Mutating an antibody Fv against PTS sugar transporter subunit IIA

The target was PTS sugar transporter subunit IIA from Alcaligenaceae.

Target sequence: MVRVVLVMHQPLGSAFAHCAGHVLGCEPDIVLMDITPADSPEDKVIQLQAILAEAPATLVLTDIFGATPFNIARKAVEATQAQGARAELVTGTNLCMIIKALTGPRDNLQELVELVRASGAKGIVSACCTT

Starting Fv, with heavy (H:) and light (L:) chains each numbered sequentially: VH: EVKLEESGGGLVQPGGSMKLSCAASGFTFKFNEMDWVRQSPEKGLEWVAEIDDVVFGGAIHYAESVKGRFTVSRDDSKSSVYLQMNSLRAEDTGIYYCSGLQNFYWGQGTLVTVSA VL: QVVLTQSPGIMSASPGEKVTITCSASSSVSSIYWFQQKPGTSPKLWIYSTSNLASGVPARFRGSGSGTSYSLTISRMEAEDAATYYCQQSNSYPITFGGGTKLEIK

Computed backbone of the complex, before any changes:
Amino acid sequence: MVRVVLVMHQPLGSAFAHCAGHVLGCEPDIVLMDITPADSPEDKVIQLQAILAEAPATLVLTDIFGATPFNIARKAVEATQAQGARAELVTGTNLCMIIKALTGPRDNLQELVELVRASGAKGIVSACCTT
Amino acid sequence: EVKLEESGGGLVQPGGSMKLSCAASGFTFKFNEMDWVRQSPEKGLEWVAEIDDVVFGGAIHYAESVKGRFTVSRDDSKSSVYLQMNSLRAEDTGIYYCSGLQNFYWGQGTLVTVSA
Amino acid sequence: QVVLTQSPGIMSASPGEKVTITCSASSSVSSIYWFQQKPGTSPKLWIYSTSNLASGVPARFRGSGSGTSYSLTISRMEAEDAATYYCQQSNSYPITFGGGTKLEIK
């Protein structure tokens, strides 16, 4: 089963997990790593690598591309892939993506990545122009 | 394992009605979209309708060729999607597939024949 | 609506031959899916998001392209690759498919 991990600016990962639980009607199966300015990025990379090593496959979701949580996640995912384990990273997370990650097929990581990306894109709509 | 199983196809006269069903398993049905796609020798694969999940408000989209005649619906408690087909025409003849998860998964299809 | 035009409609290839099937879109799309279908069976997802092989698809298959021009390539034809191949876009409604390419083994 693909594990879902959120690596985001505090408190965004925790807030997303709370909202996902409300939408799903149950406790979401999510591992959280909220990042603060006080955190050592290097220590968080090591911690995240340990989390990724616990599952046969992991999908990591981050908020802003290029920010500190993304860089922590990217380094941990790259190190995990170099060791032959399955891990993928998607950025720019919205709630649609998290719901899809938890409710889609979790037996093929690459297929889940595409479904998550597509759900996120579908959830972004300019709705203000109906007159 | 994702499984989709269509039923309800058969022979119907032009102008008639028919309701197709698709039972789904192996994924969380309530939070995933479902499509109907049909196939005929003349037109190949033709998308018919999509019904979204609760996250997207259950939004419904139809191909222009079936608007006003076909109605897609879902029952999340039964993990099922339906296609009500009214005012059927000869050109509606084909194999009707239930498909889900952005067409990653397909059922076996059910044959609909519209013939006098 | 986005019209997808596949070429050729039908082709034959000998074992070991390189095969290329094209899919042309009437307007730019961000990606294309490919489906394989054999007689008496439902379509199977073969290539998604232009270039990613679906589970169980042999490595001799490759998808490529961007904008309005996409292709599916088989580096070395095998008898089991004989099938009809369809391209699809779902970037905008209505979702549309190409007309199909029937690939036969010589």

All structures and binding outcomes here were computed, and none was tested by experiment.

The first step, H:T28D/Q102R, improved predicted binding and became the baseline. In CDR-H1, H:Asp28 lay against the target's Thr103 just as the threonine had. In CDR-H3, H:Arg102 kept the glutamine's contact with target Leu115 and extended to Ala118, despite coming near the like charge of Arg117. The longer side chain may have covered more of this helix, though the two mutations were not tested separately.

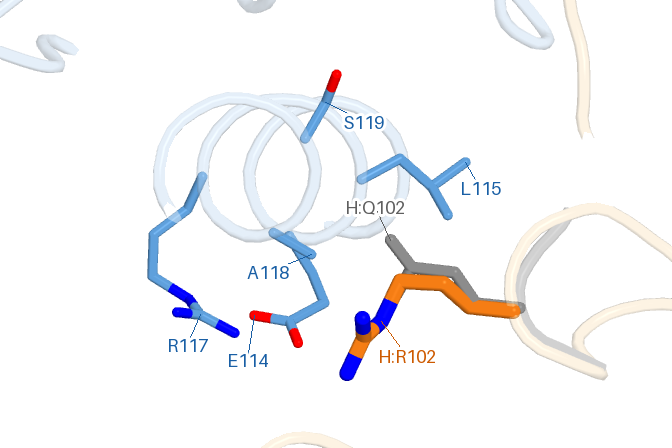
H:Q102R beside target Glu114, Leu115, Arg117, Ala118 and Ser119, with the old side chain in gray, the new one in orange and target residues in blue. The close-ups each come from a single predicted structure, whose polar contacts are dashed; the discussion ignores those that don't recur across predictions.

Next came L:S90H in CDR-L3, which was expected to help and was carried forward. Neither serine nor histidine made steady contact with the target, so the contacts did not explain the gain.

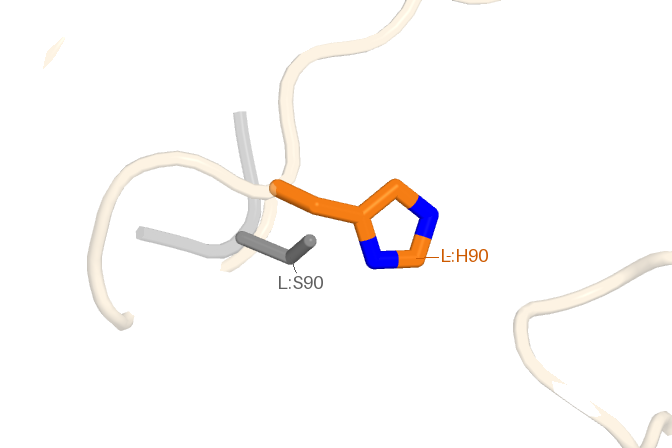
L:S90H, with no target residue near enough to be drawn.

With H:F31Y/F56E, predicted binding was reduced and the baseline stood. H:Phe31 had rested on target Val23, Leu24, Ile99 and Thr103, and tyrosine gave up Val23 and Ile99. In CDR-H2, H:Glu56 formed a salt bridge with Lys122 but lost the phenylalanine's packing on Cys96 and Gly123. A salt bridge between H:Arg102 and Glu114, present in the baseline model, also disappeared. Both mutations put polar groups on largely nonpolar surfaces, which probably cost more than the new charge pair returned.

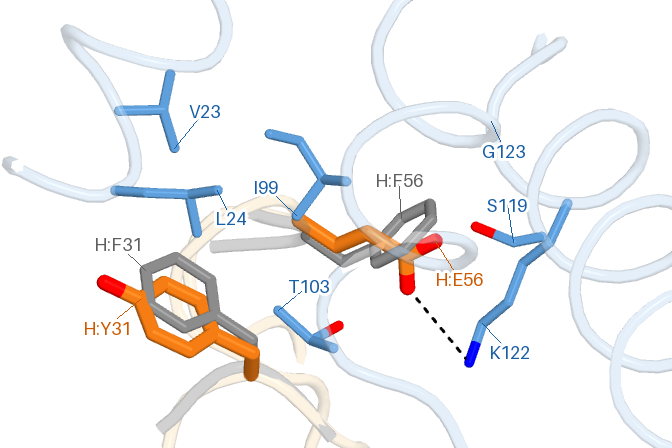
H:F31Y/F56E with target Val23, Leu24, Ile99, Thr103, Ser119, Lys122 and Gly123.

The pair H:R102P and L:Y93S greatly reduced predicted binding and was dropped. H:Pro102 retained neither the arginine's salt bridge to Glu114 nor its packing on Leu115 and Ala118. In CDR-L3, L:Ser93 lost the tyrosine's marginal contact with Lys122. The larger loss of contact was at H:102, where proline is short and constrains the backbone, but the light-chain mutation may have contributed.

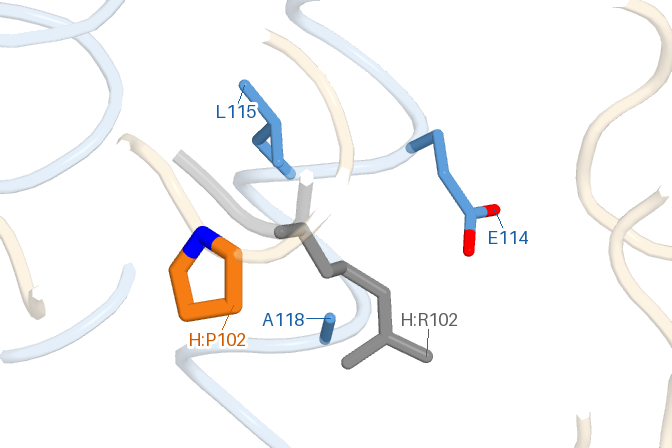
H:R102P with target Glu114, Leu115 and Ala118.

Combining H:R102E with L:V29L was expected to hurt, so neither was kept. H:Glu102 still lay on Leu115 and Ala118, but an acid could not pair with Glu114 and may have been repelled by it. L:29 in CDR-L1 had no steady target contact either way. Elsewhere, H:Tyr105 gained a hydrogen bond to Glu111, while H:Phe31 lost Val23 and L:Tyr48 lost Glu111.

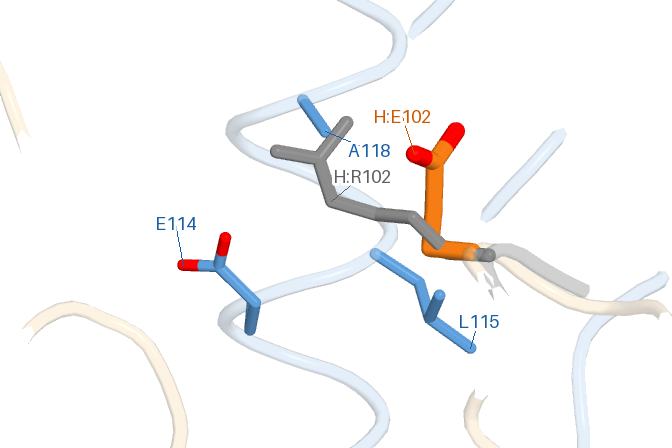
H:R102E with target Glu114, Leu115 and Ala118.

H:R102W, made alone, reduced predicted binding and was set aside. Tryptophan preserved the packing on Leu115 and Ala118 but not the salt bridge to Glu114. H:Val55 picked up Ile99, and L:Tyr48 lost its hydrogen bond to the Glu111 backbone. Bulk alone was apparently insufficient, and arginine's positive charge and flexibility seemed better suited to this site.

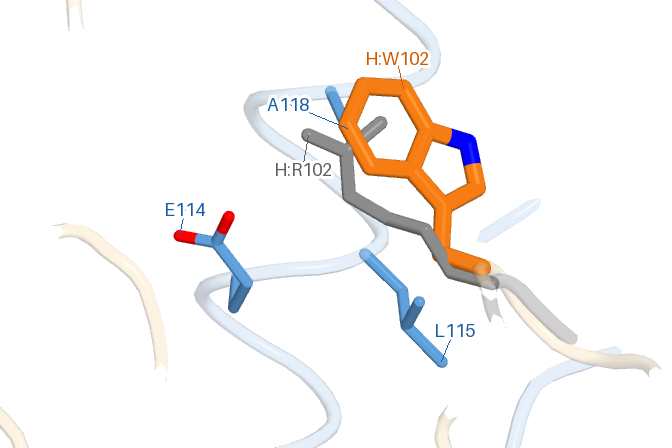
H:R102W with target Glu114, Leu115 and Ala118.

After H:K30R/E33D/L101P, predicted binding was essentially unchanged, and the baseline was retained. H:Arg30 only grazed Leu24. H:Glu33 had formed a salt bridge with Lys100, which the shorter aspartate barely reached. H:Pro101 packed on Pro105 and Leu115 as leucine had. New contacts appeared along the target's loop, with H:Val2 and H:Phe27 meeting Pro105 and the H:Glu1 backbone bonding to Asp107. These gains may have offset the lost salt bridge.

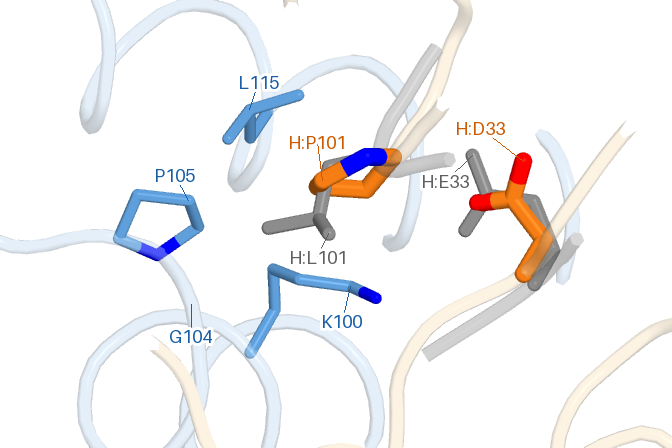
H:L101P/E33D with target Lys100, Gly104, Pro105 and Leu115.

Two CDR-H2 mutations, H:D53N/F56Y, were expected to hurt and were discarded. H:Asp53 had been in faint contact with Lys100, and neutral asparagine made no steady contact. H:Tyr56 stayed on Cys96 and Gly123 but left Lys122, and the H:Phe31 backbone lost its hydrogen bond to Lys100. Removing an acid near one lysine and adding a hydroxyl near the other were both plausible causes.

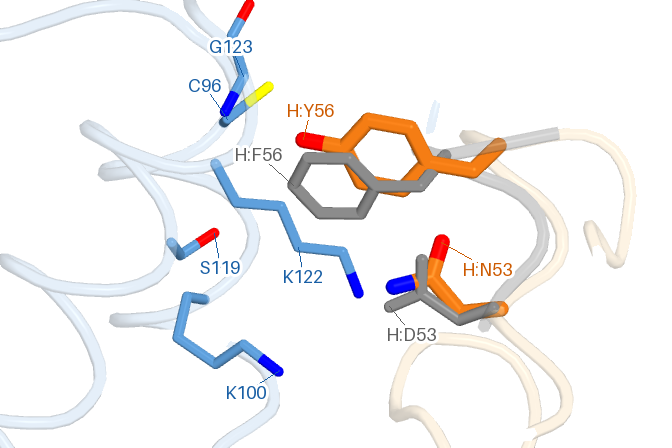
H:F56Y/D53N with target Cys96, Lys100, Ser119, Lys122 and Gly123.

Predicted binding was reduced by H:F56V/Y105M, which left the baseline in place. H:Val56 reached Cys96 and Lys122 but not Gly123, and H:Met105 lost the tyrosine's light contact with Pro105. New packing of H:Val55 on Cys96 and Ile99, and a salt bridge from H:Glu33 to Lys122, did not compensate. Valine was perhaps too small to span the surface that phenylalanine covered.

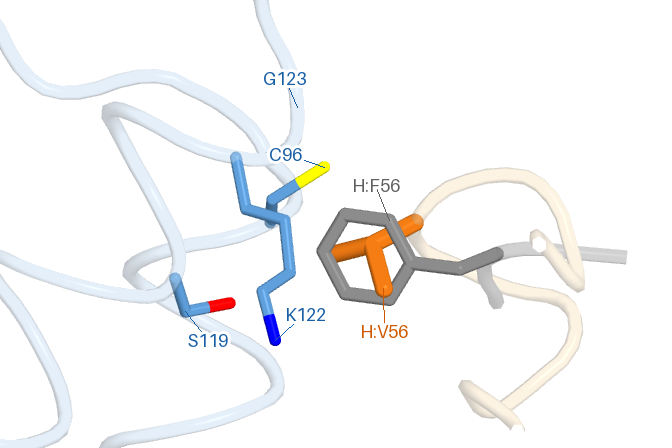
H:F56V with target Cys96, Ser119, Lys122 and Gly123.

The step H:G58Y/L101P/N103T improved predicted binding, and all three mutations entered the baseline. H:58 and H:103 had no steady target contact before or after, and H:Pro101 again kept Pro105 and Leu115. The contacts of H:Glu1 with Asp107, and of H:Val2 and H:Phe27 with Pro105, returned. Because they arose in both proline-101 variants, the proline may have helped seat the heavy chain against this loop, this time with H:Glu33 intact. Its share of the gain was not isolated.

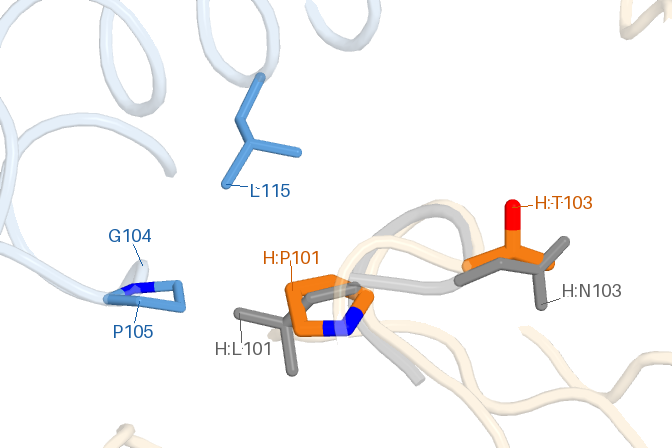
H:L101P/N103T with target Gly104, Pro105 and Leu115.

H:F27I/F104W was expected to hurt and was not adopted. H:Ile27 still met Pro105, and H:Trp104 kept the packing on Glu111, Glu114 and Leu115 while adding a hydrogen bond to Glu111. However, hydrogen bonds were lost from H:Glu1 to Asp107, H:Asp28 to Thr103 and H:Tyr105 to Glu111. The altered side-chain shapes may have displaced their neighbors.

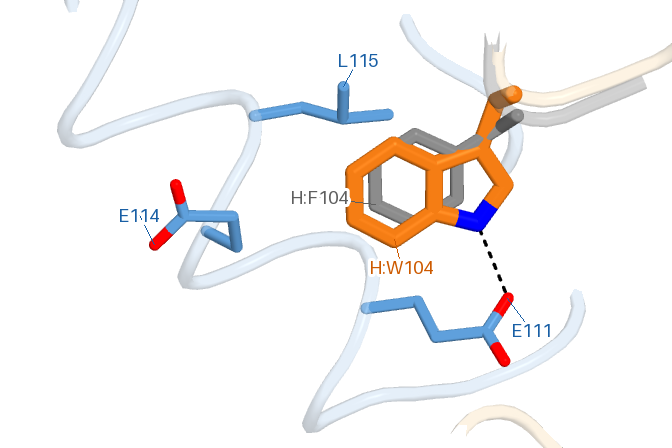
H:F104W with target Glu111, Glu114 and Leu115.

For H:N32D/E50S/F56L, predicted binding was sharply reduced, and the baseline stayed. H:Asp32 traded the asparagine's hydrogen bonds to Lys100 and the Thr103 backbone for a salt bridge to Lys100. H:Ser50 lost the glutamate's salt bridge to Lys122, and H:Leu56 held only Lys122. The loop contacts of H:Glu1, H:Val2 and H:Phe27 vanished too. H:Glu33 and L:Tyr93 engaged Lys122 and L:Ser49 bonded to Glu114, but these additions apparently could not cover such widespread losses.

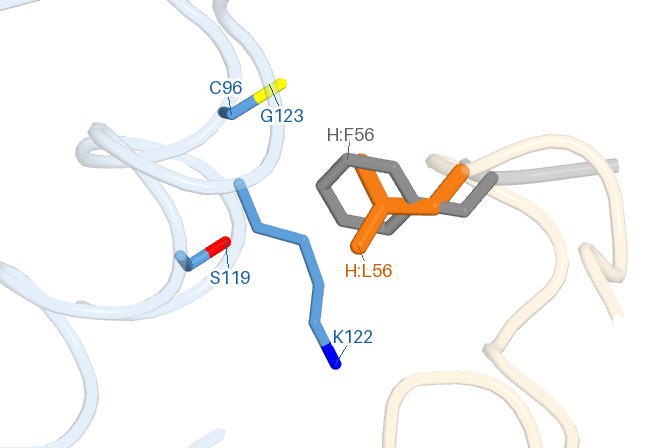
H:F56L with target Cys96, Ser119, Lys122 and Gly123.

Pairing H:D28L with the framework mutation L:Y48K reduced predicted binding, so both were left out. H:Leu28 kept the aspartate's packing and backbone hydrogen bond with Thr103. L:Tyr48 had packed on Gln110, Glu111 and Glu114 and bonded to the backbones of the first two. Lysine retained only the Gln110 bond and Glu114 packing, forming no salt bridge. H:Phe27 gained Gly104, L:Ser55 switched from Glu111 to Asn108, and the H:Glu50–Lys122 and H:Arg102–Glu114 salt bridges were lost.

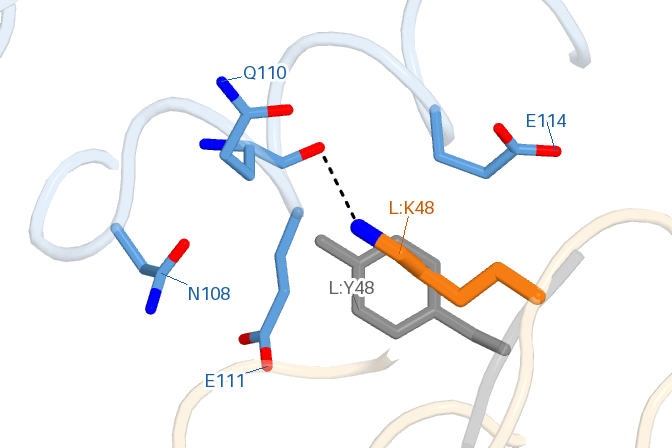
L:Y48K with target Asn108, Gln110, Glu111 and Glu114.

L:Y48T/I95L improved predicted binding and became the baseline. L:Thr48 shed the tyrosine's contacts and merely brushed Glu114, while L:95 in CDR-L3 remained without steady contact. L:Leu45 now packed on Glu111, L:Ser49 bonded to Glu114 and H:Phe27 reached Gly104. The smaller residue may have let its neighbors approach the target. The same salt bridges were lost as in the lysine variant, so neither their loss nor removal of the tyrosine could by itself explain that earlier decline.

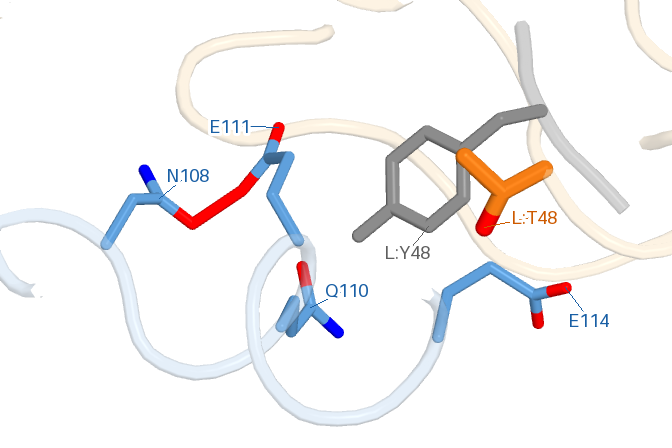
L:Y48T with target Asn108, Gln110, Glu111 and Glu114.

This last baseline was the best design, carrying H:T28D/G58Y/L101P/Q102R/N103T and L:Y48T/S90H/I95L. Its predicted binding was greatly improved over the start, and its interface was modelled with confidence.

Final sequence: VH: EVKLEESGGGLVQPGGSMKLSCAASGFDFKFNEMDWVRQSPEKGLEWVAEIDDVVFGYAIHYAESVKGRFTVSRDDSKSSVYLQMNSLRAEDTGIYYCSGPRTFYWGQGTLVTVSA VL: QVVLTQSPGIMSASPGEKVTITCSASSSVSSIYWFQQKPGTSPKLWITSTSNLASGVPARFRGSGSGTSYSLTISRMEAEDAATYYCQQHNSYPLTFGGGTKLEIK

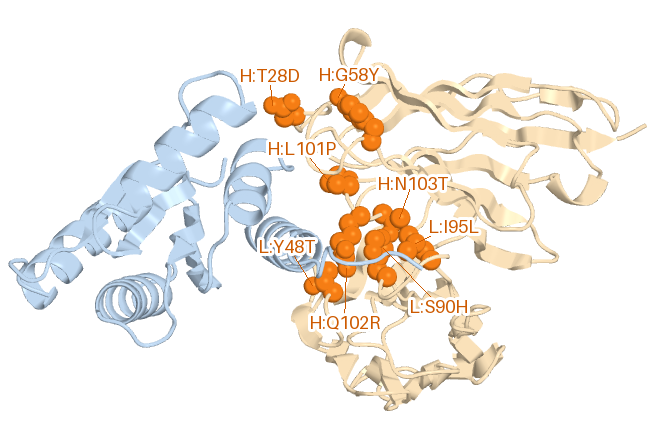
The final complex, with the target in pale blue, the binder in pale orange and side chains that differ from the start as orange spheres.

Overall, the predictions favored phenylalanines at H:31 on Val23, Leu24 and Ile99, at H:56 on Cys96, Lys122 and Gly123, and at H:104 on Glu111, Glu114 and Leu115. Every variant replacing one of them fared worse, though always alongside other mutations. The target's lysines were matched by acids, with H:Glu33 and H:Asp53 at Lys100 and H:Asp52 at Lys122, while H:Asn32 supplied hydrogen bonds. Arginine was preferred at H:102, over Leu115 and Ala118, even though its salt bridge did not persist. The best combination also had H:Pro101, H:Val2 and H:Phe27 around Pro105, and a small L:48 with L:Tyr33 and L:Ser49 bonding to Glu114. The predictions argued against proline, acid or tryptophan at H:102, against shortening H:Glu33, and against giving up nonpolar packing for a new salt bridge.